# Designing a minibinder against a MarR family regulator

The target is a MarR family winged helix-turn-helix transcriptional regulator from Nocardioides, possibly a single domain of the protein.

Target sequence: MSGSPRTDAPPATAETAPGDPHEDATLRALGLEVLRINRRGLVNPTGTRLDGSAYKILMALRHHGPLSVGGLGEHLHLDASTTSRQVKAAVGAGLVERTLGEDGAHLVRPTPAGTTAYEKDSAVRAVHWRAVVRELGPERARRLAEDLAALNEAIDATQA

The binding site includes a helical surface bearing A80, S81, S84, R85 and K88, with D79 in an adjoining loop. It also takes in S68 through G71, and a strand-and-loop region carrying R98 and D103 through H106.

The starting binder has 64 residues: SKEEKIEVLEFMIEKDKNKEELEKLLKALKEGDEKEILKIVESFGYDSLEELLENFKEFYGYKQ

Predicted starting complex, target first:
Amino acid sequence: MSGSPRTDAPPATAETAPGDPHEDATLRALGLEVLRINRRGLVNPTGTRLDGSAYKILMALRHHGPLSVGGLGEHLHLDASTTSRQVKAAVGAGLVERTLGEDGAHLVRPTPAGTTAYEKDSAVRAVHWRAVVRELGPERARRLAEDLAALNEAIDATQA
Amino acid sequence: SKEEKIEVLEFMIEKDKNKEELEKLLKALKEGDEKEILKIVESFGYDSLEELLENFKEFYGYKQ
């Protein structure tokens, strides 16, 4: 994005002034590529059956084990009310269940049907991602994974 | 107690982005409208107000 005559406008974007044109171009490229990654064909590949929220819940439970609704919200970066409603939907679909503990804490865990659905969708996603990695090349894919991890660490650091 | 639940819910309203629905719950709690309390609690997927409050306290780190 080039600098613009709007440098004196009130900061709707919270900028004191247009920054270095090189830096602005980098910021735009990052935003655009992240948006392109979220395209329908990659986010919901042909052959998957779970909606995105159910898939993410099941993925978090697979990676971390049973979690409270609050713990799921932390991992999914959602507020407690949004997470609560997504868990309710997943329970209603028979994909997860909640168990009440003696200390009043509820843990969410996959049902057998949820585990099976997750494994099927995960396998479909793996096929699509292997094809992407093949096109990119394994060495470049490895470097990209490292750079994405660094990006997420930077994002986390700015949200402290 | 009812007062303790109100304090927790007021803290949650400050933190959560679903403020309007939580404010409806707060109003129902202050008025003793048990039917409305349960309706809202169930819309979030919980079986009781106590369950909802325990989960929200855990998420937002409320200590009393």

All structures and binding effects described here are computed; none is measured. Each candidate is made from the incumbent, the best design so far, and compared with it. Mutations always refer to the binder.

## The strands and the R85 surface

The first candidate combines Y46T and E51T, and its predicted grip on the target loosens. In the starting design, the binder's loop residue Y46 hydrogen-bonds to and rests against target S84. E51, on binder helix 4, forms a salt bridge with target R98 and a hydrogen bond with H106. The variant has no reliably modelled binding position. Threonine may be too short for these contacts, but either mutation could be responsible.

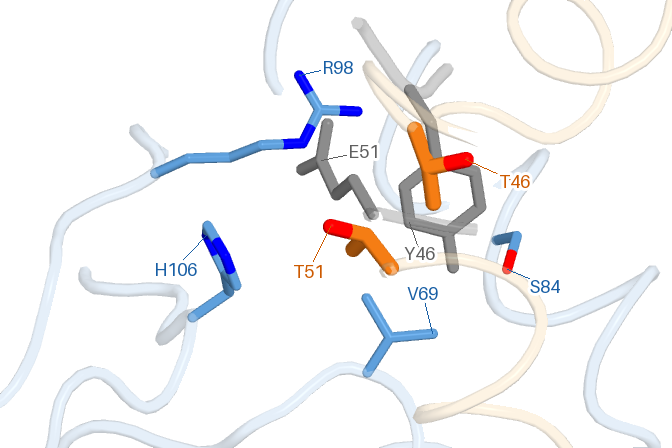
Y46T and E51T near target S84, R98 and H106, with old side chains in gray, new ones in orange and target residues in blue. In every panel, a dashed line is a polar contact in that particular model; the text counts only contacts that most of the models share.

Taken together, N18D and N55D appear to favor predicted binding strongly. In a binder loop, D18 keeps the asparagine's contact with target S81 and adds a salt bridge to R85. On helix 4, N55 only grazes the target, whereas D55 hydrogen-bonds to H106, including its backbone. Binder E51 gives up its bonds to R98 and H106, while Y46, E58 and F59 gain packing. Both carboxylates plausibly suit this basic, donor-rich surface, though their shares cannot be separated. This candidate becomes the incumbent.

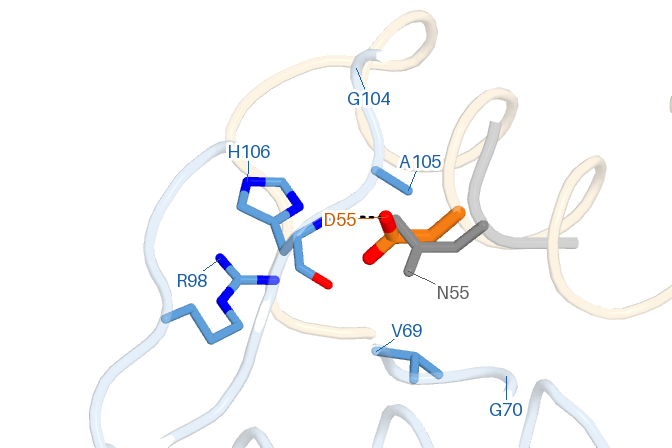
N55D with target V69, G70, R98 and G104 through H106.

The prediction for D18Q is strongly affinity-reducing. Glutamine still lies against target S81 but, being neutral, cannot keep the salt bridge to R85. Binder E21 and S43 engage that arginine instead, while the bonds from E42 to target K88 and from D55 to the H106 backbone disappear. A short, charged side chain at position 18 seems to help hold the wider interface in place.

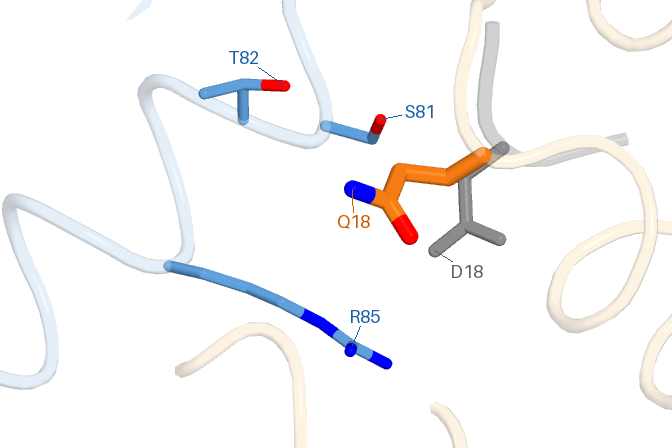
D18Q beside target S81, T82 and R85.

With E42D, the modelled grip neither tightens nor loosens. This helix 3 position keeps its backbone hydrogen bond to target K88, and aspartate adds a salt bridge to the same lysine. An exposed ion pair may gain little over contact with water. The incumbent keeps E42.

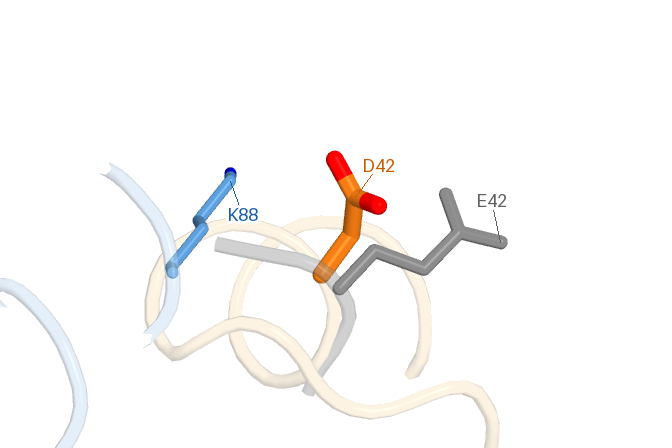
E42D beside target K88.

Taken on its own, E58K appears to disfavor predicted binding severely. The helix 4 glutamate hydrogen-bonds to target S68 and sits against A105, whereas lysine finds no lasting partner. Binder D55 also loses its hydrogen bonds to H106, and the return of E51's original bonds does not compensate. Replacing a hydrogen-bond acceptor with a positive charge probably unsettles this edge of the interface.

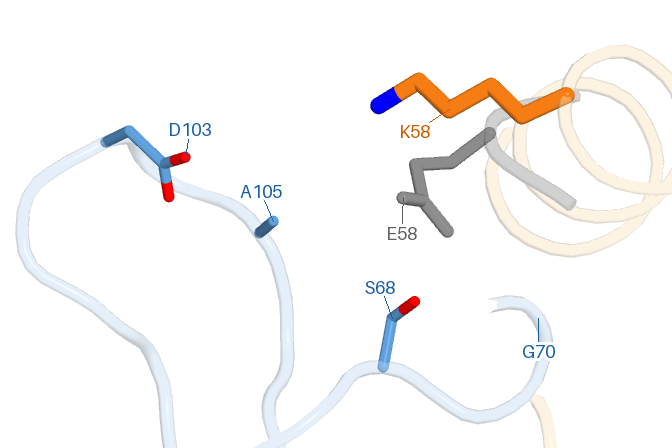
E58K near target S68, G70, D103 and A105.

## The rim and the face of helix 4

E21T is classed as affinity-enhancing in the prediction. Both glutamate and threonine at this helix 2 position merely brush target R85, and the only other change is that binder D18 stops packing against S81. These contacts do not explain the gain. T21 joins the incumbent.

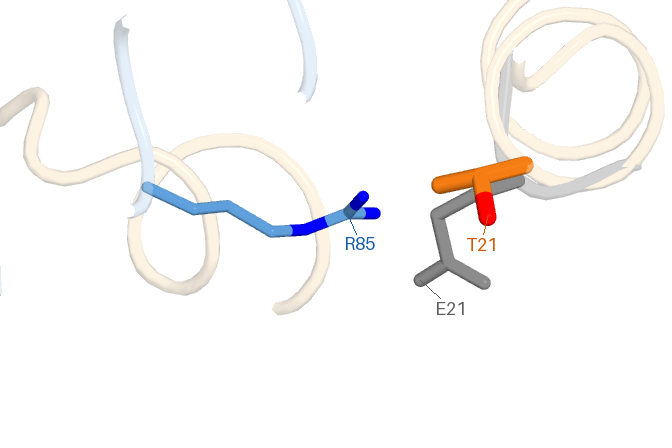
E21T near target R85.

The predicted grip of the F59A variant tightens. On helix 4, phenylalanine spreads across target V69, G70, G73, D79, A80 and T83, while alanine only skims G70 and A80. Binder F56 gains contact with target S81, and Y46 and D55 lose some contact with H106, although D55 keeps its bond to the backbone. Removing the ring may let the helix settle more comfortably, so an extensive contact is not necessarily a favorable one. A59 is carried forward.

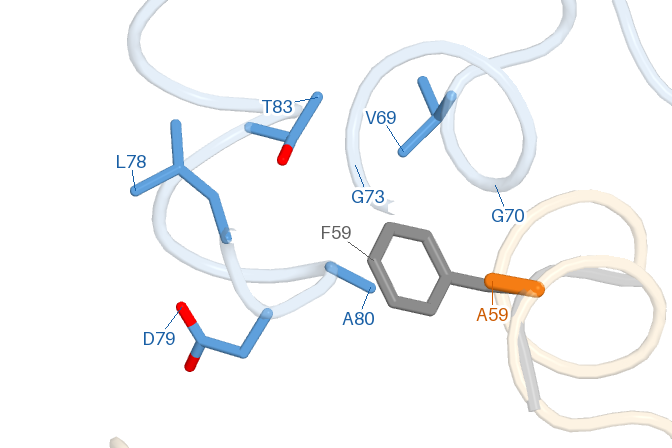
F59A facing target V69, G70, G73, D79, A80 and T83.

By itself, E54D appears binding-neutral in the model. The helix 4 glutamate lies at the fringe of target D103, G104 and A105, and the shorter aspartate just reaches G104. With little contact to lose, little changes, and E54 stays.

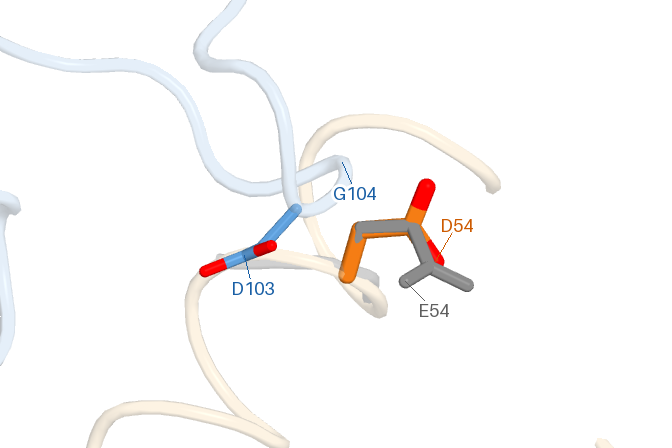
E54D near target D103 and G104.

Pairing S43D with E54D is predicted to be affinity-neutral. On helix 3, aspartate makes only glancing contact with target R85 and K88, as serine does, and D54 remains peripheral near G104 and A105. Placing an acid near basic residues does not guarantee an interaction. Neither mutation is kept.

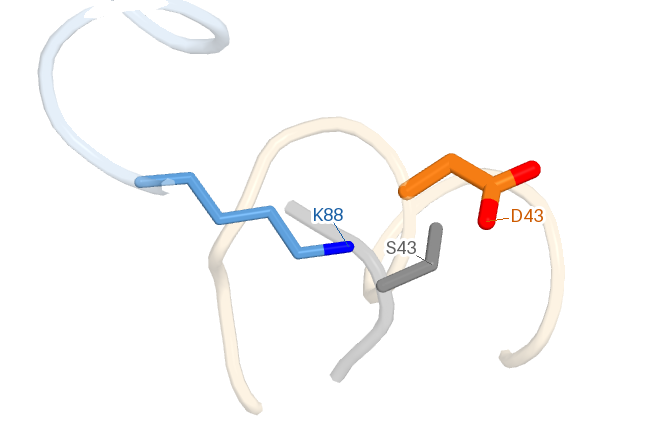
S43D near target K88.

## Loop 45–46 and the surrounding helices

With G45F, the predicted grip loosens sharply. The loop glycine hydrogen-bonds through its backbone to target R98, but the phenylalanine variant cannot be placed on the target with confidence. Glycine allows tight approaches and backbone angles that other residues tolerate poorly, and a bulky ring could disrupt either.

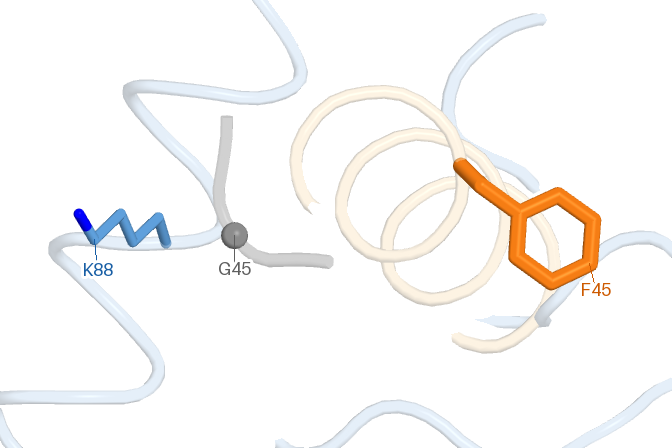
G45F near target K88, with the variant laid onto the earlier design's pose.

In combination, L22Q and Y46F appear to disfavor predicted binding heavily. In the incumbent, L22 on helix 2 has marginal contact with target S81, and Y46 lies against S84 and R98. The variant yields no dependable complex. Glutamine might weaken the binder's own hydrophobic packing, or the tyrosine hydroxyl might matter; this pair cannot distinguish the two.

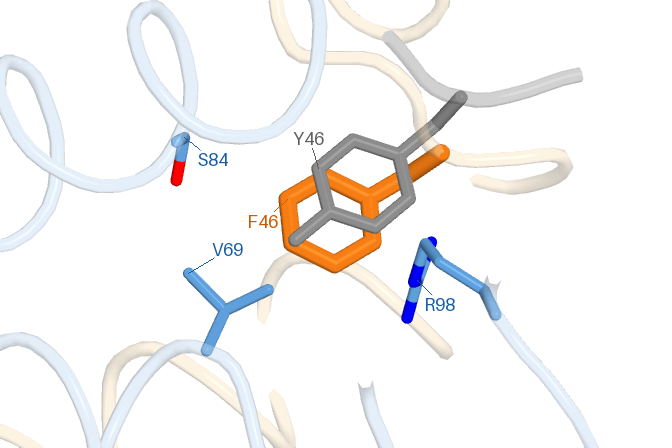
Y46F with target V69, S84 and R98.

The computed verdict on K2R with S43D is affinity-neutral. Position 2, on helix 1, makes no persistent target contact as either lysine or arginine. This time D43 turns serine's faint contact into a salt bridge with target R85. That arginine already pairs with binder D18, which may leave little for another acid to add. The incumbent stands.

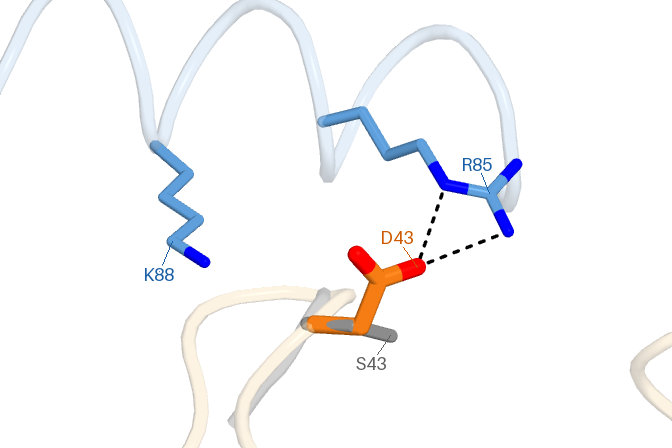
S43D beside target R85 and K88.

The E54K variant is expected to grip about as firmly as the incumbent. Lysine packs against target G104, which glutamate hardly reaches, and binder T21 gains a hydrogen bond to R85. Since either charge is tolerated, position 54 probably contributes little, and it remains glutamate.

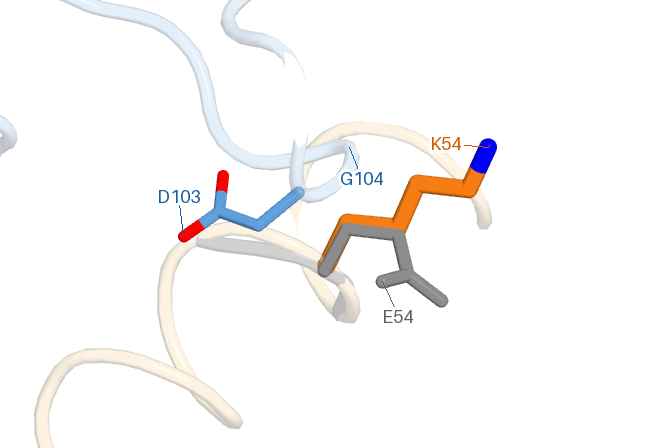
E54K near target D103 and G104.

Considered alone, Y60I appears to disfavor predicted binding. The helix 4 tyrosine rests on target A80 and hydrogen-bonds to its backbone. Isoleucine, shorter and lacking a hydroxyl, makes no sustained contact, which likely accounts for the decline. Binder Y46 also leaves target S84, and a regained hydrogen bond from D55 to H106 does not make up the difference.

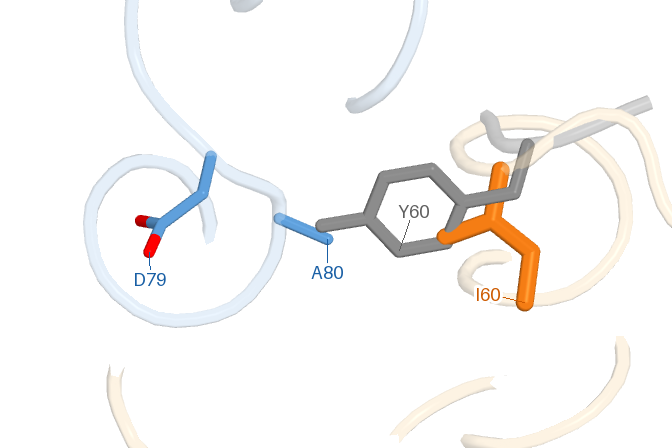
Y60I near target D79 and A80.

E42D, now made in the incumbent carrying T21 and A59, is predicted to be affinity-neutral. As before, the backbone hydrogen bond to target K88 persists and a salt bridge appears. The repetition suggests that this added ion pair is worth little, and E42 is retained.

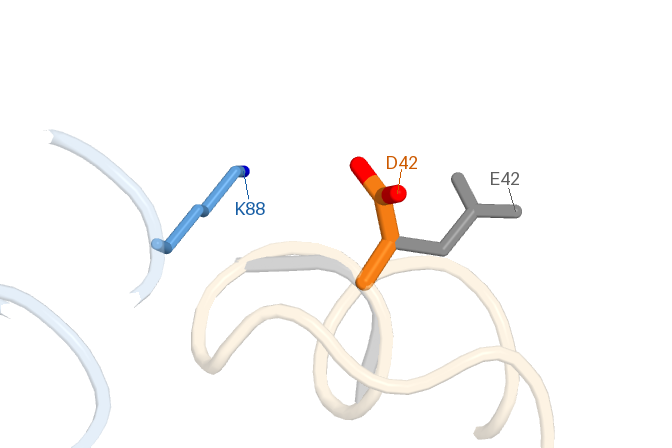
E42D with target K88.

With S43W and F44L, both on helix 3, the modelled grip loosens greatly. Tryptophan packs against target R85, which serine scarcely contacts. F44 covers S81, S84 and R85, whereas leucine packs only against S81 and makes a backbone hydrogen bond to S84. Farther away, binder D55 loses the H106 backbone and E58 leaves A105. The redistributed bulk may shift the whole binder, but neither mutation can be singled out.

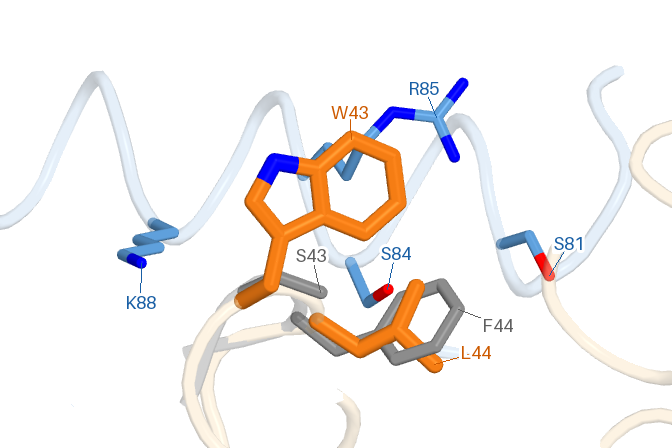
S43W and F44L against target S81, S84, R85 and K88.

## The assembled interface

The best design carries N18D, E21T, N55D and F59A. It is predicted to bind far better than the starting design, with a confidently modelled interface.

Final sequence: SKEEKIEVLEFMIEKDKDKETLEKLLKALKEGDEKEILKIVESFGYDSLEELLEDFKEAYGYKQ

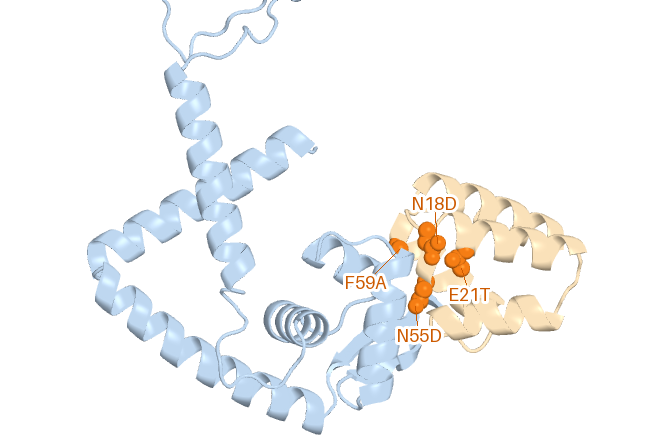
The final complex, with the target in pale blue, the binder in pale orange and side chains that differ from the start as orange spheres.

The predictions favor acidic binder residues at specific places: D18 against target R85, D55 between R98 and the H106 backbone, and E58 at S68. D55's bond to that backbone is lost in several of the weakest predicted binders, which suggests it is a useful sign of good seating.

Around target A80, S81 and S84, the favored design places aromatic side chains at 44, 46, 56 and 60, although only Y60 is tested alone. Binder D16 and K17 also contact target D79 and its neighbors, but are never varied. Small residues are favored at two positions: glycine at 45, whose backbone meets target R98, and alanine at 59, facing G70 and A80. Threonine is preferred to glutamate at 21, for reasons that remain unclear.

The predictions argue against glutamine at 18, lysine at 58, isoleucine at 60 and a ring at 45 or 59. Added salt bridges from 42 or 43, and charge reversal at 54, bring no expected benefit.